# An antibody Fv and its variants against a ubiquitin Mut7-C domain-containing protein

The starting design is an antibody Fv that sits against the strands and neighbouring loops of its target, a ubiquitin Mut7-C domain-containing protein from Pseudomonadota. All structures and binding effects described here are computed rather than measured.

Starting design: VH: QVQLVQSGAEVKKPGSSVKVSCKASGGTFSTYLIHWVRQAPGQGLEWMGIIFVEADETYYNQRFKGRVTITADESTSTAYMELSSLRSEDTAVYYCARNILEGRYDFYYDVWGQGTLVTVSS VL: DIVMTQTPLSLSVTPGQPASISCRSSQSLVDSFGYNMLHWYLQKPGQSPQLLIYEASNRASGVPDRFSGSGSGTDFTLKISRVEAEDVGVYYCMQGGILQSTFGQGTKLEIK

Target: MKITFKLFAGLSEFLPAGAVRNAITLEVPESCSLNDLIDQHRIPRDQVHLVLINGTSRQESERDDPILNGGDAVAMWPPVAGG

Co-folded model of the target and the binder:
């Protein structure tokens, strides 16, 4: 399935080559979870704070669940920098 | 210190569009999250959408089905909300509100604009 | 969507008497850090809403200590220990735990 993967602020350094404006289109298995995306891009899990699927916030407890569908847009932000 | 000043009241015909401005002063506009909330006469508050100013990333309440466009201009410290295909039920006061994040994503509004009345009538 | 339910929708209070407003959410508002992402606003007649209480129990800057918030998870309460004439308006609870904020219906407080 195809998804749009977006990484913002300091997370943008984990985007693979070919990303444009904080986004890249990925081909992923239909069983792919949010934590699978995080791990595949070598993002430390504690560096992912806000996660949106199609603009809807998803809790950390959902990150291993099979909640992604083809055409989804997934956006991630890190913890807000304290100085 | 921080203030949000909105554009003035507007009277619009059904089917037209309105663009409300929200000028920020007294802070660092790029760090703001700007929410838009409306209130129909005698009714409660309804969230319309948000812009993350620094990221230039927007999200909308699906109830508006693509009729809302939120933008920001950092050079003038101004956010905008445009509502298209106006209907009589869009008559409301439209507010902008500031949200600043403090180490976690908790969306509450510490500063509100004064509100902009939009009246949709023929 | 997270549904926010306020009770009562209307209060009429003699000055100097206490007032209590209840807010219930359809989902828990506790984040992974233990914070309750529930906020209270007051909209005085003819004015914009103003922040009263954030994160269930913290008073915003300039809010008198006669206002207090409590609760956790799905059930929250705003209390006014002694109602004053300037407290007239509509009180809203709001969840800020997800991007799409949702408000309670509002509780109109009037003075008798």
């Amino acid at each position: 399935m195809k998804i749009t993967f977006k990484l913002f602020a300091g997370l943008s350094e984990f985007l693979p080559a070919g990303a444009v404006r904080n986004a890249i289109t990925l081909e992923v298995p239909e069983s792919c979870s949010l934590n699978d995306l995080i791990d595949q891009h070598r993002i430390p899990r504690d560096q992912v704070h806000l996660v949106l699927i199609n603009g809807t916030s998803r809790q950390e407890s959902e990150r291993d669940d099979p909640i992604l569908n083809g055409g989804d847009a997934v956006a991630m932000w890190p913890p807000v920098a304290g100085g | 210190q921080v203030q949000l000043v909105q554009s003035g009241a507007e009277v619009k015909k059904p089917g037209s569009s309105v663009k409300v401005s929200c000028k920020a002063s007294g802070g660092t506009f790029s760090t703001y999250l700007i929410h838009w909330v409306r209130q129909a006469p005698g009714q409660g508050l309804e969230w319309m959408g948000i812009i993350f100013v620094e990221a230039d990333e927007t999200y909308y309440n699906q109830r508006f089905k693509g009729r809302v466009t939120i933008t920001a201009d950092e050079s003038t410290s101004t956010a905008y909300m445009e509502l298209s295909s106006l209907r009589s039920e869009d008559t409301a006061v439209y507010y902008c509100a500031r949200n600043i994040l403090e180490g976690r994503y908790d969306f509450y509004y510490d500063v509100w604009g004064q509100g902009t009345l939009v009246t949709v009538s023929s | 969507d997270i549904v926010m339910t306020q009770t009562p929708l209307s209060l009429s209070v003699t000055p100097g008497q206490p007032a209590s407003i209840s807010c219930r959410s359809s989902q828990s508002l506790v984040d992974s850090f233990g914070y309750n992402m529930l906020h209270w606003y007051l909209q005085k007649p003819g004015q914009s809403p103003q922040l009263l209480i954030y994160e269930a129990s913290n008073r915003a800057s300039g809010v008198p200590d006669r206002f207090s918030g409590s609760g956790s998870g799905t059930d929250f309460t705003l209390k006014i220990s002694r109602v004053e004439a300037e407290d007239v308006g509509v009180y809203y609870c709001m969840q800020g735990g997800i991007l799409q904020s949702t408000f309670g219906q509002g509780t109109k407080l009037e003075i008798k």

The prefixes H: and L: mark the binder's heavy and light chains, and residues without a prefix belong to the target. Numbering is sequential along each chain.

The heavy chain supplies most of the interface. In CDR-H2, H:F52 rests on L50 and W77, H:A55 touches F8, and H:Y59 lies against L52, G55 and W77, while H:E57 forms a salt bridge with K6. In CDR-H3, H:L101 meets V80, H:F107 meets L50, and H:Y105 spans H49, L50, W77 and V80. The light chain adds L:F33 against H49, L:I98 against S57 and L:L99 against L52.

Each trial makes one mutation in the running best, initially the starting design, and is compared with it.

## Trial 1: H:E57M

H:E57M is predicted to impair binding to the target. The glutamate pairs with K6 and also lies against F8 and W77. Methionine is long enough for similar packing but has no charge, so the missing salt bridge is a likely cost. The variant cannot be placed reliably on the target, and the glutamate stays.

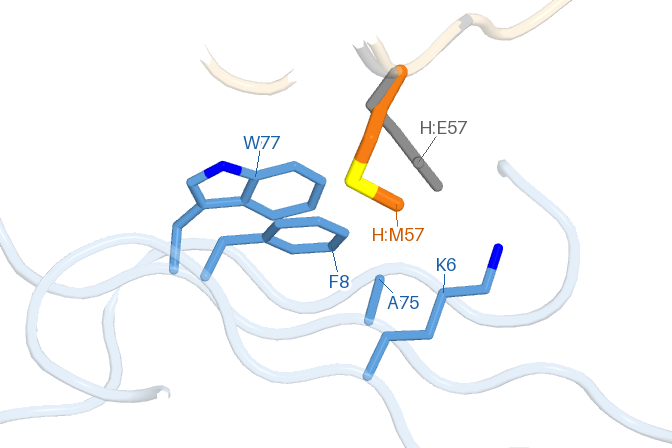
H:E57M laid onto the earlier design's pose, with the old side chain in gray, the new one in orange, and target residues K6, F8, A75 and W77 in blue. Throughout, dashed lines are the polar contacts of just the one model drawn; only those that persist from model to model count as bonds in the text.

## Trial 2: H:F52Y

Following H:F52Y, the modelled complex is far less stable. Tyrosine adds only a hydroxyl to the ring that rests on L50 and W77. This nonpolar site may have neither room nor a hydrogen-bond partner for it, although the variant's position is too uncertain to confirm that. Phenylalanine is retained.

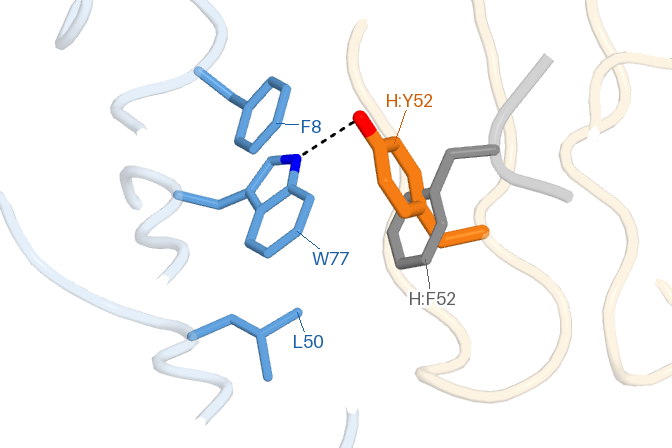
H:F52Y with target residues F8, L50 and W77.

## Trial 3: H:E57V

With H:E57V, the binder is expected to hold the target less tightly. Valine is short, branched and uncharged, so it cannot replace the salt bridge to K6. No dependable binding geometry emerges, but hydrophobicity beside F8 and W77 again seems a poor trade for charge. The mutation is dropped.

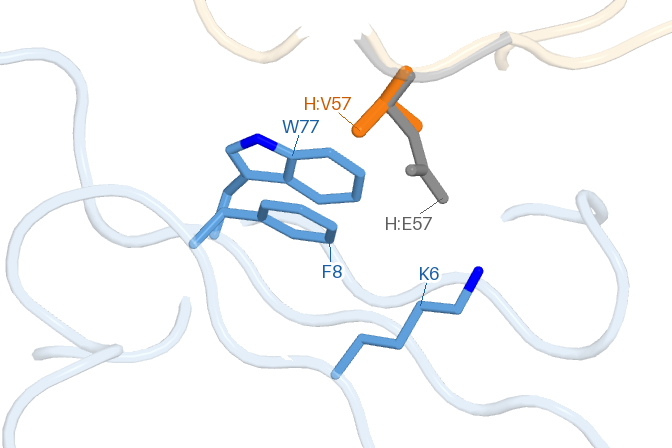
H:E57V overlaid on the earlier design's pose, beside target residues K6, F8 and W77.

## Trial 4: H:Y105D

I'd call H:Y105D a predicted loser for binding the target. The tyrosine covers H49, L50, W77 and V80 and hydrogen-bonds to the backbone of P78. Aspartate is much smaller and would bring charge to a largely nonpolar patch, which plausibly explains the loss, though its own contacts are unresolved. Tyrosine stays.

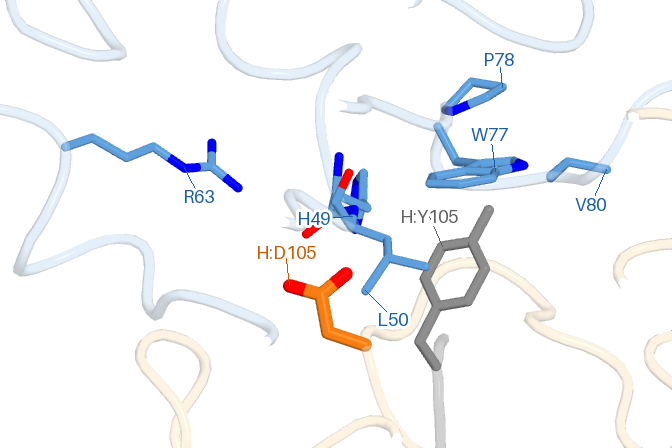
H:Y105D among target residues H49, L50, R63, W77, P78 and V80.

## Trial 5: H:Y105R

In the prediction, H:Y105R appears to impair binding. Arginine has reach and can donate hydrogen bonds, but its flexible, charged side chain probably fits L50, W77 and V80 less well than an aromatic ring. Where this variant sits is unclear, and the starting design remains the running best.

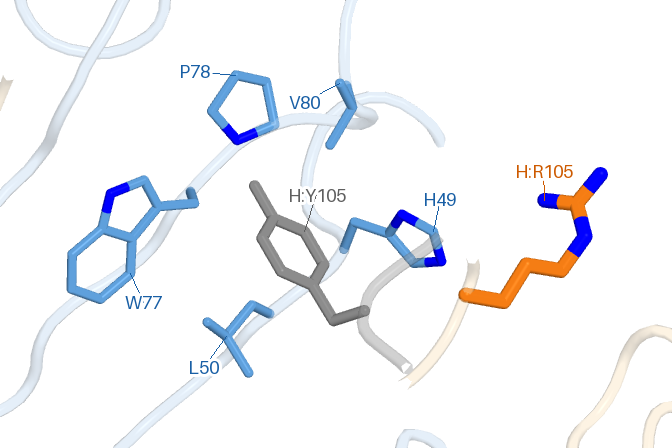
H:Y105R laid onto the earlier design's pose, with target residues H49, L50, W77, P78 and V80.

## Trial 6: H:F52D

Following H:F52D, the complex is computed to be less stable. The ring against L50 and W77 gives way to a small carboxylate, which is costly to remove from water. There is no trustworthy pose to inspect, but this result and the tyrosine one both suggest a need for a nonpolar side chain. The mutation is set aside.

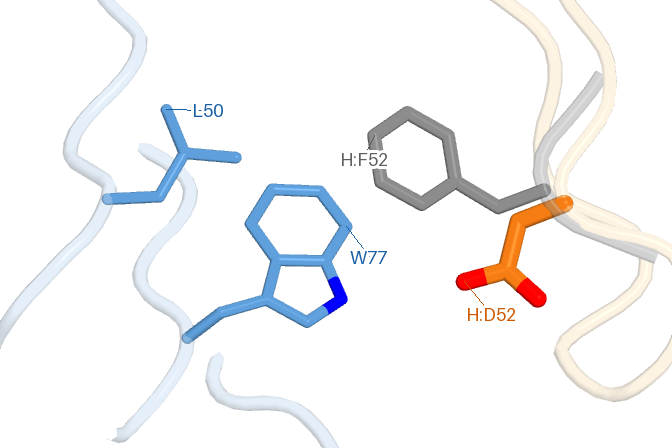
H:F52D overlaid on the earlier design's pose, next to target residues L50 and W77.

## Trial 7: L:I98D

With L:I98D, the binder is predicted to bind the target more tightly. In CDR-L3, isoleucine simply leans on S57, whereas aspartate forms a hydrogen bond to that residue's backbone. A carboxylate is a strong acceptor and probably suits this polar spot better than a hydrocarbon does. L:I98D joins the running best.

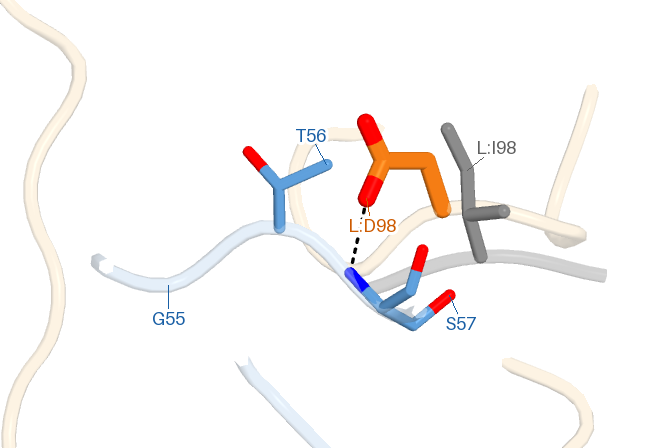
L:I98D with target residues G55, T56 and S57.

## Trial 8: L:G97L

I'd call L:G97L a big winner for predicted binding. The glycine hydrogen-bonds to S57 through its backbone but has no side chain to offer. Leucine packs against Q59, and a backbone hydrogen bond to S57 now comes from L:L99. The gain likely reflects added packing while the loop keeps its hold on S57. L:G97L is carried forward with L:I98D.

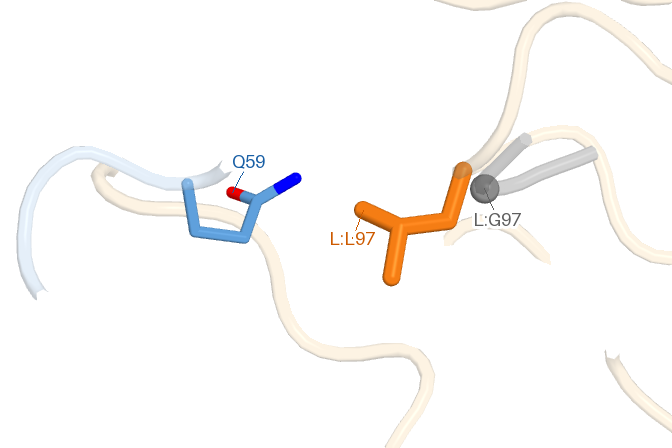
L:G97L beside target residue Q59.

## Trial 9: L:Q100P

L:Q100P is predicted to impair binding severely. The glutamine only brushes N54, G55 and T56, so its contacts hardly explain so large an effect, and the variant has no well-defined placement. Proline restricts the backbone and removes an amide hydrogen, which may distort the adjacent binding stretch of CDR-L3. Glutamine is kept.

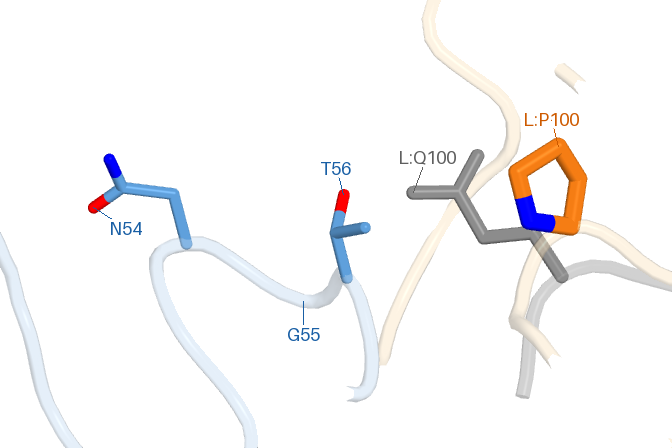
L:Q100P near target residues N54, G55 and T56.

## Trial 10: H:Y105K

Following H:Y105K, the modelled complex is much less stable. Lysine still touches H49 and L50, but the tyrosine's contacts with W77, P78 and V80 disappear. The new residue hydrogen-bonds to H49 through its own backbone and also to the backbone of R58, while its positive charge lies close to that of R63.

The binder shifts as well. L:S32 gains a backbone hydrogen bond to Q59, but H:Y59 leaves W77, L:F33 leaves H49, and L:D98 loses its bond to S57. Lost packing and charge repulsion probably outweigh the new bonds, and the running best is unchanged.

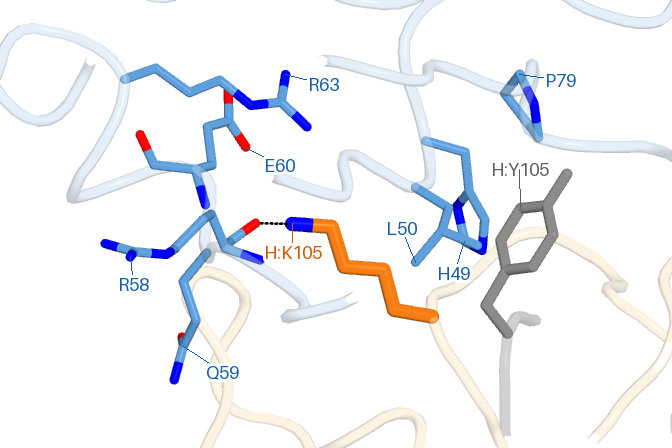
H:Y105K with target residues H49, L50, R58, Q59, E60, R63 and P79.

## Trial 11: H:R104V

With H:R104V, the binder is expected to bind far less tightly. Both side chains merely graze V80, so direct contacts do not explain the result. One possibility is that arginine helps shape CDR-H3 and position its neighbour H:Y105. Arginine stays.

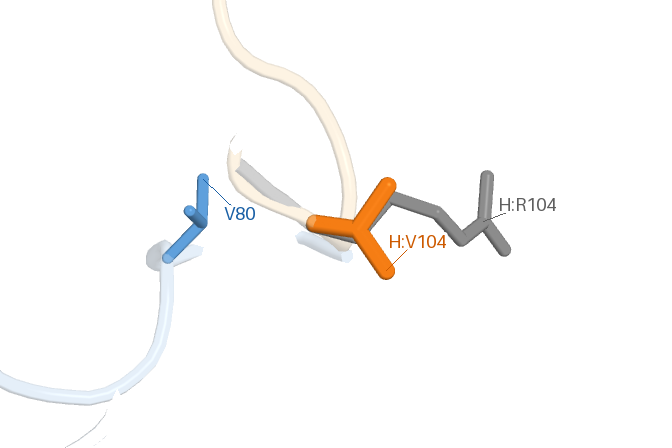
H:R104V near target residue V80.

## Trial 12: H:D106S

I'd call H:D106S a predicted winner for binding the target. Neither aspartate nor serine makes lasting contact with the target from this CDR-H3 position. Elsewhere, however, L:S32 in CDR-L1 gains a hydrogen bond to the backbone of E60. The benefit seems indirect, perhaps because a smaller, neutral residue lets the loops settle differently. H:D106S enters the running best.

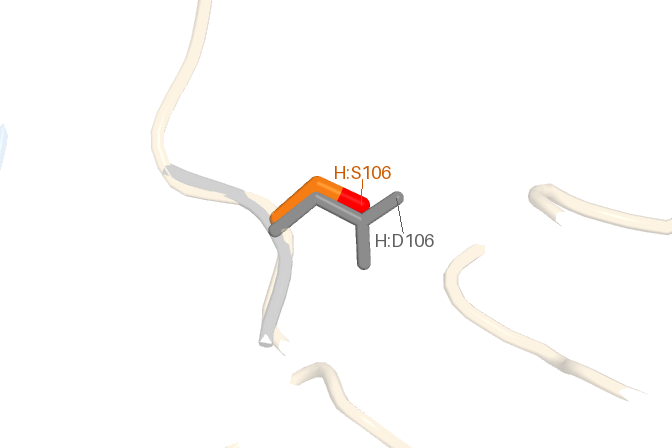
H:D106S, with no target residue close enough to be drawn.

## Trial 13: L:D98R

In the model, L:D98R appears to weaken binding. In the running best, the aspartate hydrogen-bonds to both the backbone and the side chain of S57. Arginine scarcely reaches that residue, and the bond between L:S32 and E60 is also lost. A long donor seems a poor substitute for a compact acceptor, and aspartate is retained.

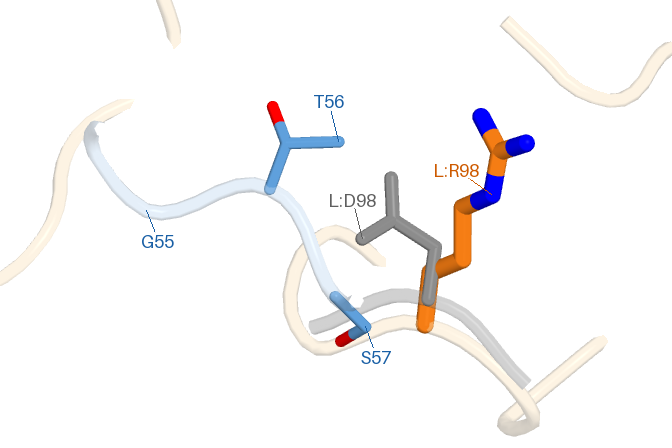
L:D98R beside target residues G55, T56 and S57.

## Trial 14: L:D98T

Following L:D98T, the complex is predicted to be less stable. Despite its hydroxyl, threonine only rests against S57, as isoleucine does in the starting design. The aspartate's hydrogen bonds go, along with the link from L:S32 to E60. Polarity alone seems insufficient here, and the mutation is dropped.

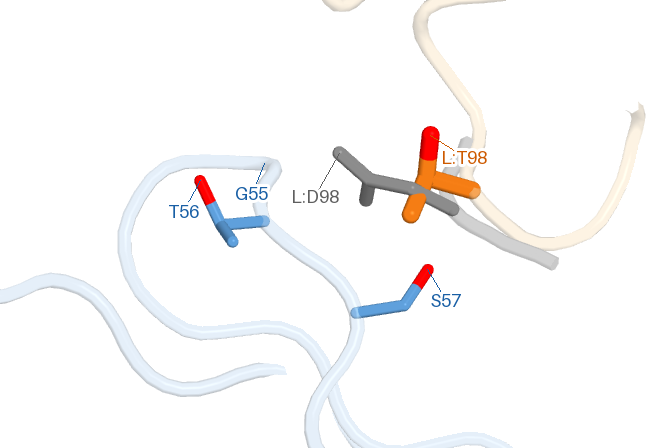
L:D98T with target residues G55, T56 and S57.

## Trial 15: H:E57Q

With H:E57Q, the binder is computed to grip the target less tightly. Glutamine nearly preserves the shape of glutamate while removing its charge, making this an informative comparison. It still touches F8, but the salt bridge to K6 becomes a hydrogen bond and the W77 contact is lost. That points to a role for the charge itself, and glutamate stays.

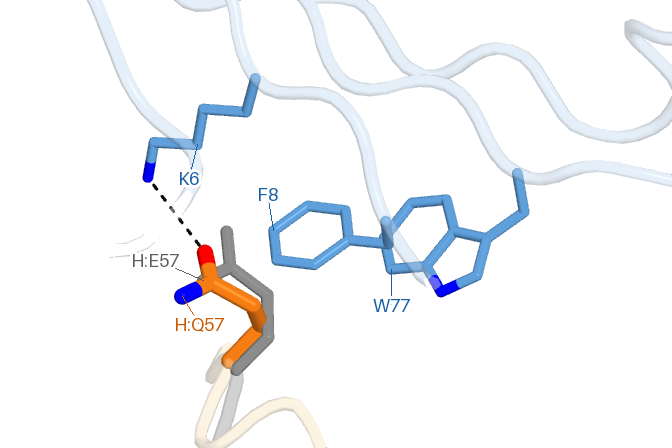
H:E57Q among target residues K6, F8 and W77.

## Trial 16: H:E57G

I'd call H:E57G a heavy loser for predicted binding. Glycine has no side chain to pair with K6 or lie against F8 and W77, and it may loosen CDR-H2 too. These costs probably add up, although the variant's binding mode remains uncertain. The running best stands.

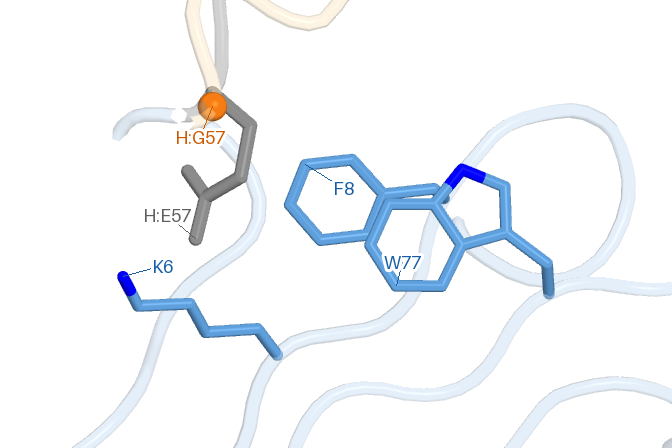
H:E57G laid onto the earlier design's pose, with target residues K6, F8 and W77.

## Trial 17: H:E102Y

H:E102Y appears to have little or no effect on predicted binding. This CDR-H3 glutamate only skims V80 and G83, and tyrosine finds no consistent contact. An aromatic ring presumably adds little without a surface to rest on. The mutation is not adopted.

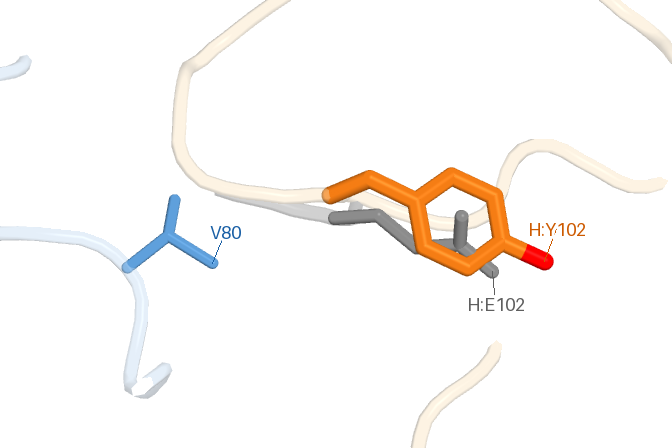
H:E102Y near target residue V80.

## Trial 18: H:E102L

Following H:E102L, the modelled complex is about equally stable. Leucine gives up the faint contacts with V80 and G83 and forms no persistent ones. Acidic, aromatic and aliphatic residues all fare similarly, suggesting that this side chain contributes little to the interface. Glutamate remains.

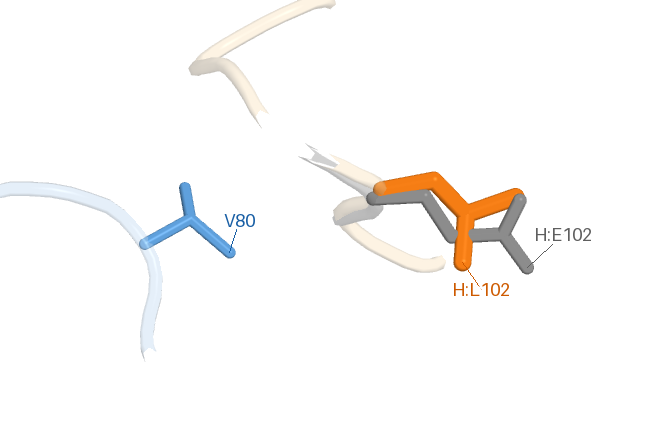
H:E102L with target residue V80.

## The overall best design

The best design carries L:I98D, L:G97L and H:D106S. It is predicted to bind far better than the starting design, and its interface is modelled with confidence. The starting heavy-chain contacts persist, while the light chain adds hydrogen bonds to S57, packing against Q59, and bonds from L:S32 to Q59 and the E60 backbone.

Final design: VH: QVQLVQSGAEVKKPGSSVKVSCKASGGTFSTYLIHWVRQAPGQGLEWMGIIFVEADETYYNQRFKGRVTITADESTSTAYMELSSLRSEDTAVYYCARNILEGRYSFYYDVWGQGTLVTVSS VL: DIVMTQTPLSLSVTPGQPASISCRSSQSLVDSFGYNMLHWYLQKPGQSPQLLIYEASNRASGVPDRFSGSGSGTDFTLKISRVEAEDVGVYYCMQGLDLQSTFGQGTKLEIK

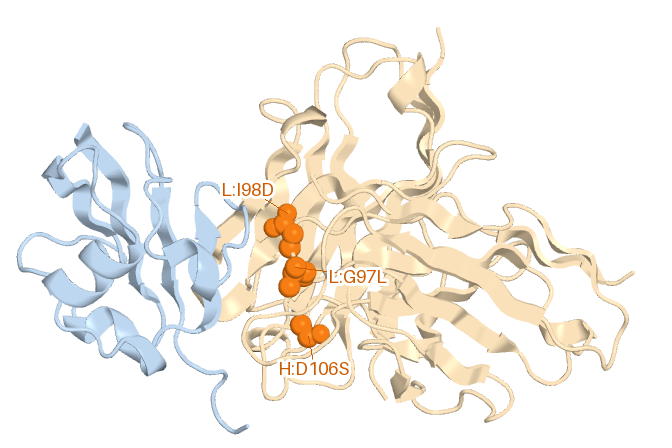
The whole final complex, with the target in pale blue, the binder in pale orange, and side chains that differ from the start as orange spheres.

## What this target wants from a binder

The predictions favor aromatic side chains over the hydrophobic patch around L50 and W77: phenylalanine at H:52 and tyrosine at H:105, which also bonds to the P78 backbone. H:Y59 and H:F107 help cover this patch, though neither is varied here. Beside it, glutamate is preferred at H:57, where it combines a salt bridge to K6 with packing against F8 and W77.

Along the polar stretch from S57 to E60, the predictions favor a compact acceptor, aspartate, at L:98, and leucine over glycine at L:97. Just outside the direct contacts, serine is preferred to aspartate at H:106, while H:102 tolerates quite different side chains.

The changes to avoid, by these predictions, are a hydroxyl or acid at H:52, a charge of either sign at H:105, loss of the negative charge at H:57, and replacement of the aspartate at L:98. Proline at L:100 and valine at H:104 are also strongly disfavored, so a residue that hardly meets the target is not necessarily free to change.